# Editing a nanobody against ferrous iron transport protein A

The target was ferrous iron transport protein A from a Planctomycetota bacterium.

Target sequence: MLAPCCPPPSDRSPSSCSRPPIPLTRLRPGQSAIVRQIHGRPEDVHRLEEFGLRDGVPIEMFRPGATCILRLRGGKVCLRPNGSLEILVAPTGEGAPLAPETE

Starting nanobody, numbered sequentially along the chain: QVQLVESGGGLVQAGGSLRLSCAASGFTISSAHPYWYRQAPGKEREWVAAIFGRLSITEYADSVKGRFTISRDNAKNTVYLQMNSLKPEDTAVYYCYVDGDGEYWGQGTQVTVSA

A model of the two together, with the target as the first chain:
Amino acid sequence: MLAPCCPPPSDRSPSSCSRPPIPLTRLRPGQSAIVRQIHGRPEDVHRLEEFGLRDGVPIEMFRPGATCILRLRGGKVCLRPNGSLEILVAPTGEGAPLAPETE
Amino acid sequence: QVQLVESGGGLVQAGGSLRLSCAASGFTISSAHPYWYRQAPGKEREWVAAIFGRLSITEYADSVKGRFTISRDNAKNTVYLQMNSLKPEDTAVYYCYVDGDGEYWGQGTQVTVSA
């Protein structure tokens, strides 16, 4: 069942609807999102911010999993969200699941 | 069997308060991501509030921010939505949704706010 979304994307500009944020780990491969919140230990949050991962930044899920790899403007970032680190994102690629060409 | 059961809906005058409950069974909500949604007659279902993971980080739709509070009681395996300063525009069926080992929806509870 799909999460409810904003009004139909008819003649309005492509500004994001008020979709619920989701945990970073729920992004599918190739799915784009905007970072909403990063919560964790100050040193972990600070390190992520140094790599360019902060509120408002666009990202793409490159490899999901317990250890995930994100694609950012500055390159790829590898991280492991856990009980002490939670990242919430707002998906921007709504219904376009990226199916690998193979497989 | 996994179940989500909402309760606490009813009729209330504008400016009043209600507290909705969503009792979960068959799985543990403490590390899951509960959401509240609502659907008014003739409208699409819309997100209202969410509480995420072990850190209990909350997010709210702009239309309810400052008036509604999502919370949970892990010992009772239950999610709550405290609704204050209710407006007629809040009239809807409210649904509990949990993203955990799977995706689960409750049956909904009616909230009616009279002018």
């Amino acid at each position: 069942m799909l999460a409810p979304c904003c009004p139909p994307p008819s003649d309005r500009s492509p500004s994001s609807c008020s979709r619920p944020p989701i945990p970073l780990t729920r992004l599918r491969p190739g799915q784009s999102a905007i970072v909403r919140q990063i919560h964790g230990r100050p040193e972990d949050v600070h390190r992520l911010e140094e790599f360019g991962l902060r509120d408002g930044v666009p990202i793409e899920m490159f490899r999901p999993g317990a250890t995930c790899i994100l694609r950012l403007r500055g390159g790829k970032v590898c991280l492991r969200p856990n009980g002490s680190l939670e990242i919430l994102v707002a998906p921007t690629g709504e219904g376009a699941p990226l199916a690998p060409e193979t497989e | 069997q996994v179940q989500l059961v909402e309760s606490g809906g009813g009729l209330v005058q504008a400016g009043g308060s209600l507290r909705l409950s969503c009792a979960a069974s068959g799985f543990t909500i403490s590390s899951a991501h509960p959401y509240w949604y609502r659907q008014a007659p003739g409208k699409e279902r819309e997100w209202v509030a969410a509480i995420f993971g072990r850190l209990s980080i909350t997010e709210y739709a702009d239309s309810v921010k400052g008036r509604f509070t999502i919370s949970r009681d892990n010992a009772k395996n239950t999610v709550y939505l405290q609704m204050n300063s209710l407006k007629p525009e809040d009239t809807a069926v409210y649904y509990c949704y949990v993203d955990g080992d799977g995706e689960y929806w409750g049956q909904g509870t009616q909230v009616t706010v009279s002018a």

All structures and binding effects described here were computed, not measured.

## Step 1: Phe52 to Met

The binder's Phe52, in CDR2, rested against the target's Pro21, Ile22, Pro23 and Leu88. Replacing it with Met weakened predicted binding relative to the starting design, which remained the reference. Met kept three of those partners but lost Pro23, suggesting that a flexible chain covered this nonpolar patch less well than a flat ring.

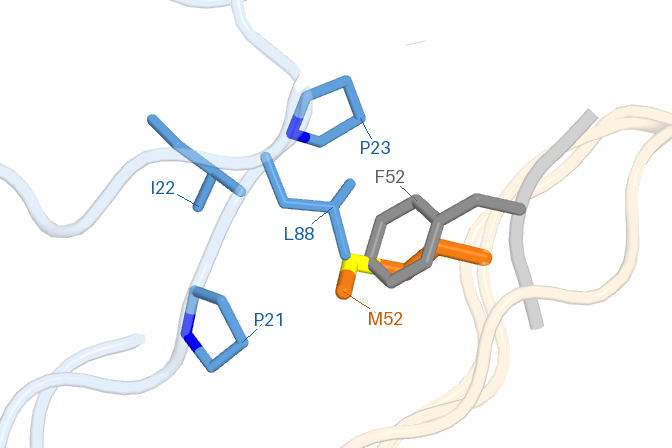
Phe52 to Met beside target Pro21, Ile22, Pro23 and Leu88, with the old side chain gray, the new one orange and target residues blue. Throughout, dashed lines are the polar contacts of just the one model drawn; the discussion ignores those that don't recur across predictions.

## Step 2: Ile57 to His

In CDR2, Ile57 lay against the target's His39, Glu86 and Leu88. With His there, computed affinity fell far below the reference. No reliable binding pose emerged; a polar ring may have fitted poorly beside Leu88.

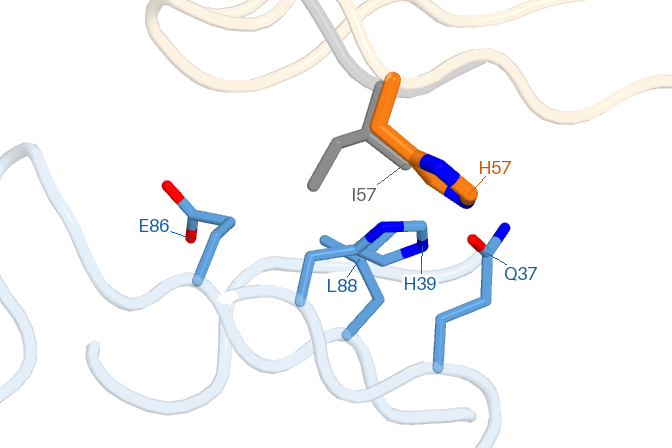
Ile57 to His, overlaid on the earlier pose, with target Gln37, His39, Glu86 and Leu88.

## Step 3: Arg54 to Ile and Leu55 to Pro

The binder's Arg54 had no stable partner, while its CDR2 neighbor Leu55 grazed the target's His39 and Gly83 through Glu86. The predicted effect of replacing both was weaker binding. The variant could not be placed confidently, and neither replacement could be singled out as the cause.

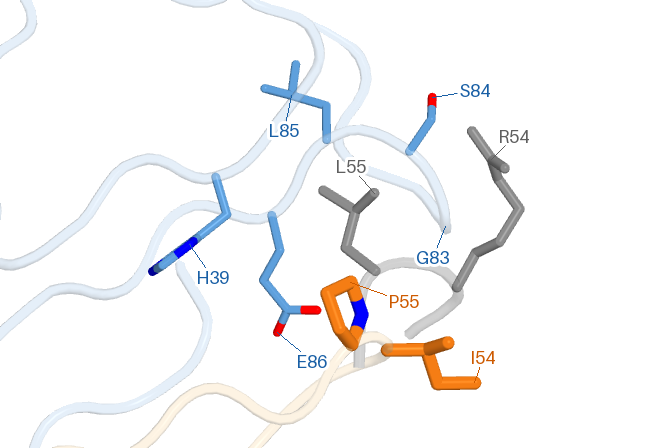
Arg54 to Ile and Leu55 to Pro near target His39 and Gly83 through Glu86.

## Step 4: Glu59 to Tyr

Glu59, in CDR2, touched the target's Pro21 and hydrogen-bonded to its Gln37. The predicted effect of Tyr, judged against the reference, was a large reduction in binding. The pose became uncertain, plausibly because Tyr could not reproduce the carboxylate's polar interactions.

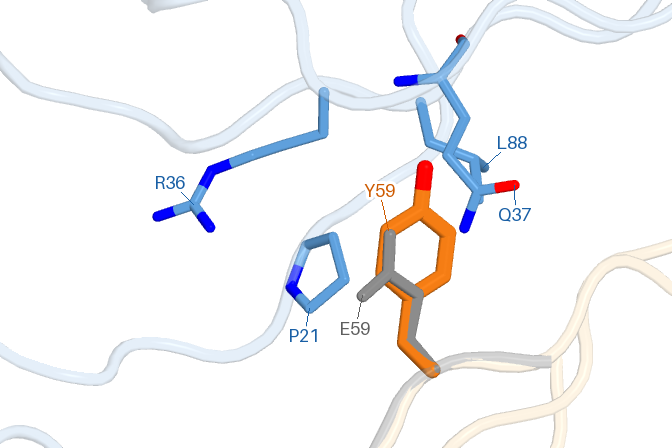
Glu59 to Tyr, overlaid on the earlier pose, with target Pro21, Arg36, Gln37 and Leu88.

## Step 5: Thr58 to Leu

CDR2's Thr58 made a backbone hydrogen bond to the target's Gln37. Against the reference, the Leu variant lost on predicted binding. Leu58 had no lasting contact, and binder Phe52 also lost its packing against target Ile22. Since the bond involved backbone, the replacement may have acted indirectly, by shifting the chain.

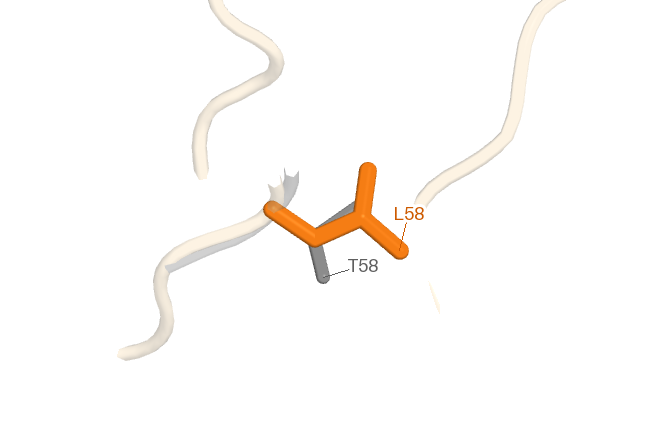
Thr58 to Leu, with the old binder overlaid on the new pose and no target residue close enough to draw.

## Step 6: Gly53 to His

Gly53, in CDR2, only brushed the target's Glu86. Changing it to His made the binder less potent in the prediction. No convincing pose was found, perhaps because the loop needed glycine's small size or backbone freedom.

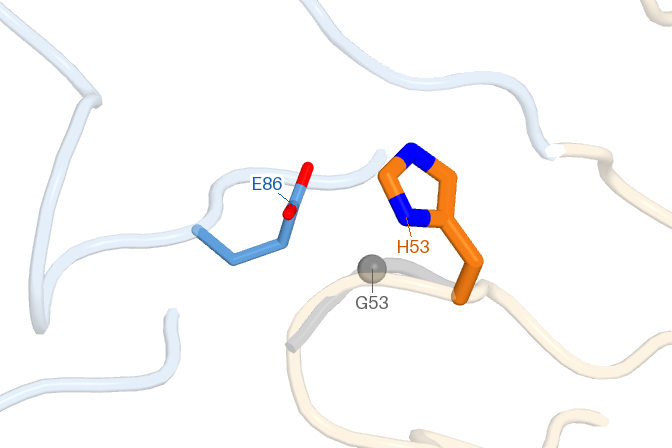
Gly53 to His near target Glu86.

## Step 7: Tyr35 to Phe

CDR1's Tyr35 sat against the target's Pro20 and hydrogen-bonded to the backbone of its Pro21. In silico, the Phe variant's affinity declined relative to the reference. Its pose was unresolved, but Phe lacks only the hydroxyl, so that hydrogen bond probably mattered.

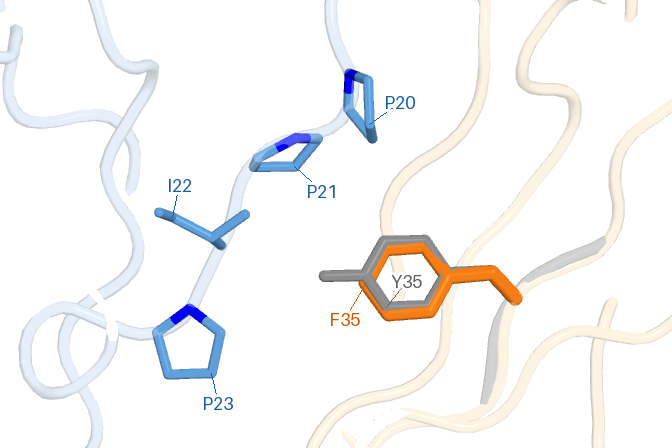
Tyr35 to Phe, overlaid on the earlier pose, with target Pro20 through Pro23.

## Step 8: Phe52 to Ser and Glu59 to Pro

The binder's Phe52 covered the target's nonpolar patch, and Glu59 bonded to target Gln37. The expected result of replacing both was much weaker binding. No dependable pose remained. Losing either the aromatic ring or the carboxylate could have contributed.

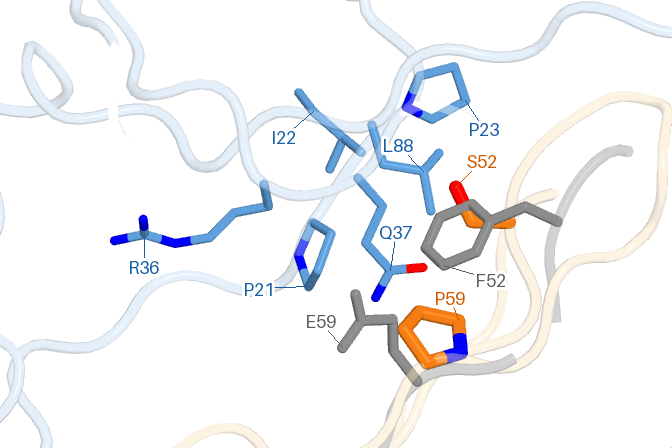
Phe52 to Ser and Glu59 to Pro near target Pro21 through Pro23, Arg36, Gln37 and Leu88.

## Step 9: Tyr35 to Trp and Glu59 to Arg

The binder's Tyr35 and Glu59 hydrogen-bonded to the target's Pro21 and Gln37, respectively. Together, the replacements caused a steep drop in modelled binding. The complex could not be modelled with confidence. Trp lacked the hydroxyl and Arg brought positive charge near target Arg36, so either may have hurt.

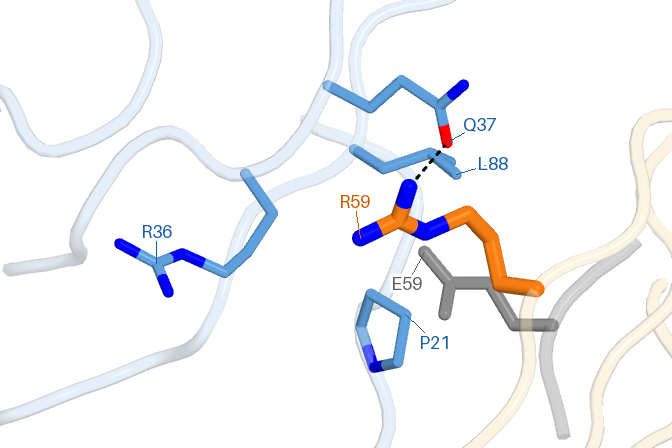
Glu59 to Arg with target Pro21, Arg36, Gln37 and Leu88.

## Step 10: Ile57 to Pro and Gly100 to Asp

The binder's Ile57 touched target His39, Glu86 and Leu88, while Gly100 in CDR3 made a backbone hydrogen bond to target Arg26. This pair beat the reference on predicted binding, and both replacements were carried forward.

Pro57 kept His39 and Leu88 but gave up Glu86, and Asp100 only skimmed Arg26. Meanwhile, binder Leu55 settled against target Ser84, Leu85 and Glu86. Proline may have stiffened CDR2 in a useful shape, although neither replacement was tested alone.

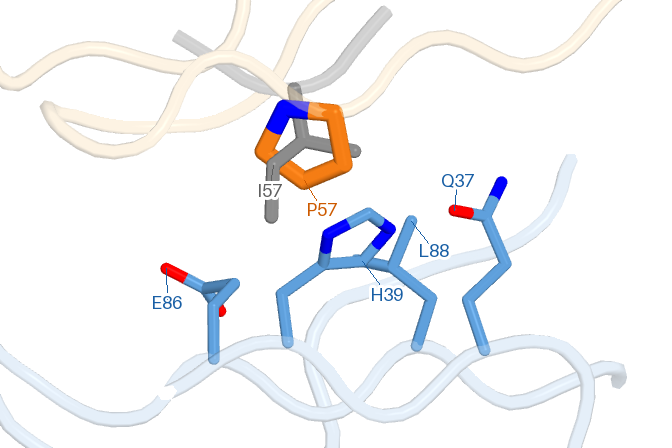
Ile57 to Pro with target Gln37, His39, Glu86 and Leu88.

## Step 11: Leu55 to Pro

In the new reference, binder Leu55 nestled against the target's His39, Ser84, Leu85 and Glu86. Pro rendered the binder far less potent, by prediction. Only the His39 contact survived, suggesting that proline lacked leucine's reach or bent the loop away.

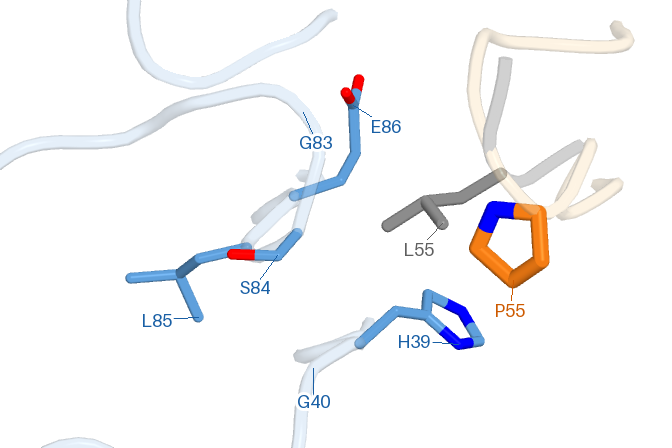
Leu55 to Pro beside target His39, Gly40 and Gly83 through Glu86.

## Step 12: Asp99 to Leu

CDR3's Asp99 formed a salt bridge and a backbone hydrogen bond with the target's Arg26. The Leu variant's computed affinity improved over the reference, and it became the new reference.

Leu99 packed against Arg26 without either bond. An exposed salt bridge can be worth little, because both charges must shed water to form it, so nonpolar contact along the arginine may have been the better trade.

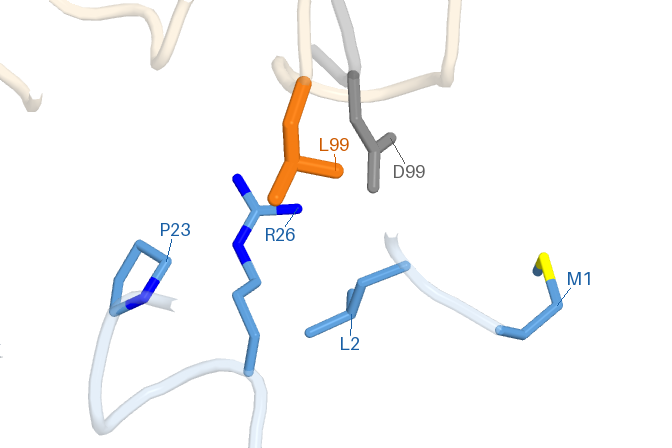
Asp99 to Leu with target Met1, Leu2, Pro23 and Arg26.

## Step 13: Phe52 to Asp and Leu55 to Gly

The binder's Phe52 covered target Pro21 through Pro23 and Leu88, while Leu55 met His39 and Ser84 through Glu86. The predicted consequence of these replacements was much weaker binding. No credible pose emerged, probably because CDR2 had lost two hydrophobic anchors at once.

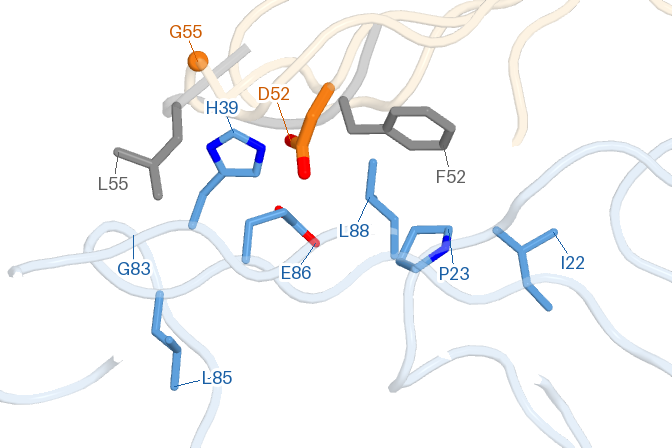
Phe52 to Asp and Leu55 to Gly, overlaid on the earlier pose, with target residues including Ile22, Pro23, His39, Glu86 and Leu88.

## Step 14: Phe52 to Leu and Tyr97 to Met

The binder's Phe52 lay on its usual patch, and CDR3's Tyr97 touched the target's Ala3. Judged against the reference, the pair reduced predicted binding. Leu52 missed target Pro23, as Met had in step 1, and Met97 found no consistent partner. Either loss could explain the decline.

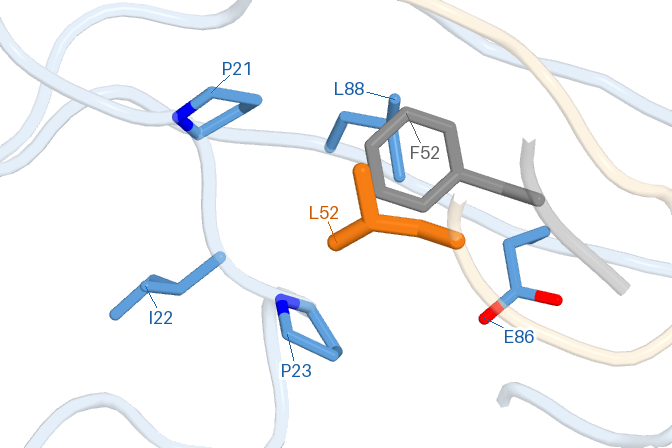
Phe52 to Leu with target Pro21 through Pro23, Glu86 and Leu88.

## Step 15: Arg54 to Tyr and Glu59 to Ala

The binder's Arg54 just reached target Gly83. Glu59 touched target Pro21, bonded to Gln37 and, in this reference, formed a salt bridge with Arg36. On computed binding, the variant lost to the reference by a wide margin. The pose shifted, with Tyr54 resting on Gly83 and Ala59 keeping only Pro21. The missing polar bonds were a plausible cause.

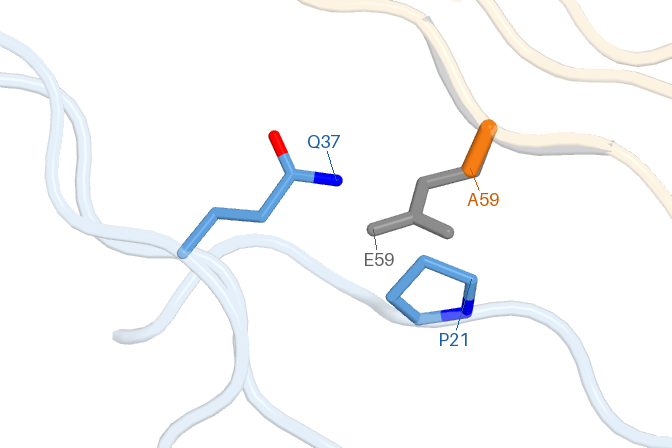
Glu59 to Ala, with the old binder overlaid on the new pose, near target Pro21 and Gln37.

## Step 16: Glu59 to Ile and Glu103 to Met

Binder Glu59 held the target's Arg36 and Gln37, while Glu103 in CDR3 leaned on target Met1. These replacements left the binder far less potent in the model. Ile59 retained only target Pro21, and Met103 made no lasting contact. Nonpolar packing again seemed a poor substitute for Glu59's bonds, though the two effects were not separated.

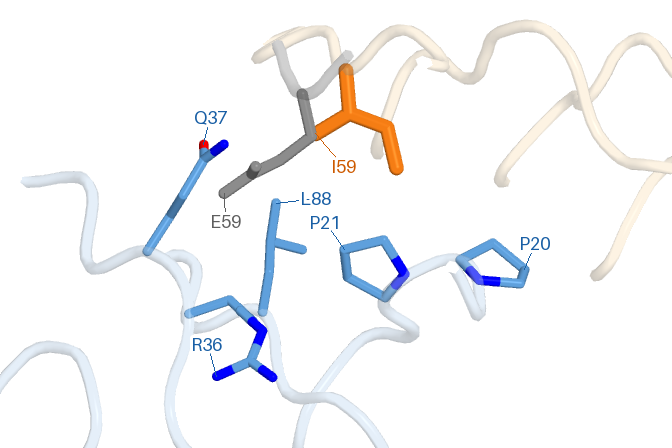
Glu59 to Ile with target Pro20, Pro21, Arg36, Gln37 and Leu88.

## Step 17: Glu59 to Trp and Asp100 to Tyr

Binder Glu59 paired with target Arg36 and Gln37, and Asp100 now made a backbone hydrogen bond to target Arg26. In silico, this variant's affinity dropped far below the reference. It had no trustworthy pose. The result matched every other loss of Glu59, although Tyr100 may have contributed.

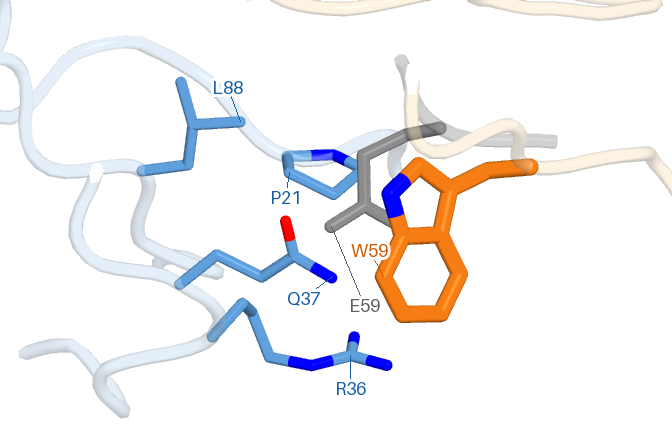
Glu59 to Trp with target Pro21, Arg36, Gln37 and Leu88.

## The final design

The best design came from step 12 and carried Ile57 to Pro, Asp99 to Leu and Gly100 to Asp. Its predicted binding was far better than the starting design's, with moderate confidence in the modelled interface.

Final sequence: QVQLVESGGGLVQAGGSLRLSCAASGFTISSAHPYWYRQAPGKEREWVAAIFGRLSPTEYADSVKGRFTISRDNAKNTVYLQMNSLKPEDTAVYYCYVLDDGEYWGQGTQVTVSA

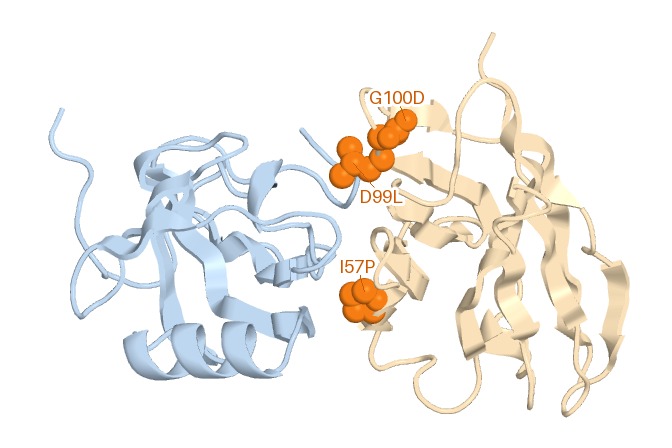
The whole final complex, with the target pale blue, the binder pale orange and side chains that differ from the start as orange spheres.

## What this target wants from a binder

The predictions favored aromatic side chains along the target's Pro20 to Pro23 stretch: Phe at binder position 52, and Tyr with its hydroxyl at 35. Framework Trp47 also packed there but was never varied.

Around the target's His39 and Ser84 to Leu88, they favored nonpolar contact from binder Leu55 and Pro57, the latter tested only alongside Asp100. Beside target Arg36 and Gln37, they favored the binder's acidic Glu59. Every variant lacking it was predicted to bind far worse, though only Tyr was tested alone. Target Arg26 was different, with Leu at binder position 99 preferred over a salt-bridging Asp.

The predictions argued against His at binder positions 53 or 57, Pro at 55, Leu at 58 and giving up the ring at 52. Overall, they favored snug hydrophobic packing with the polar bonds of Tyr35 and Glu59 left intact.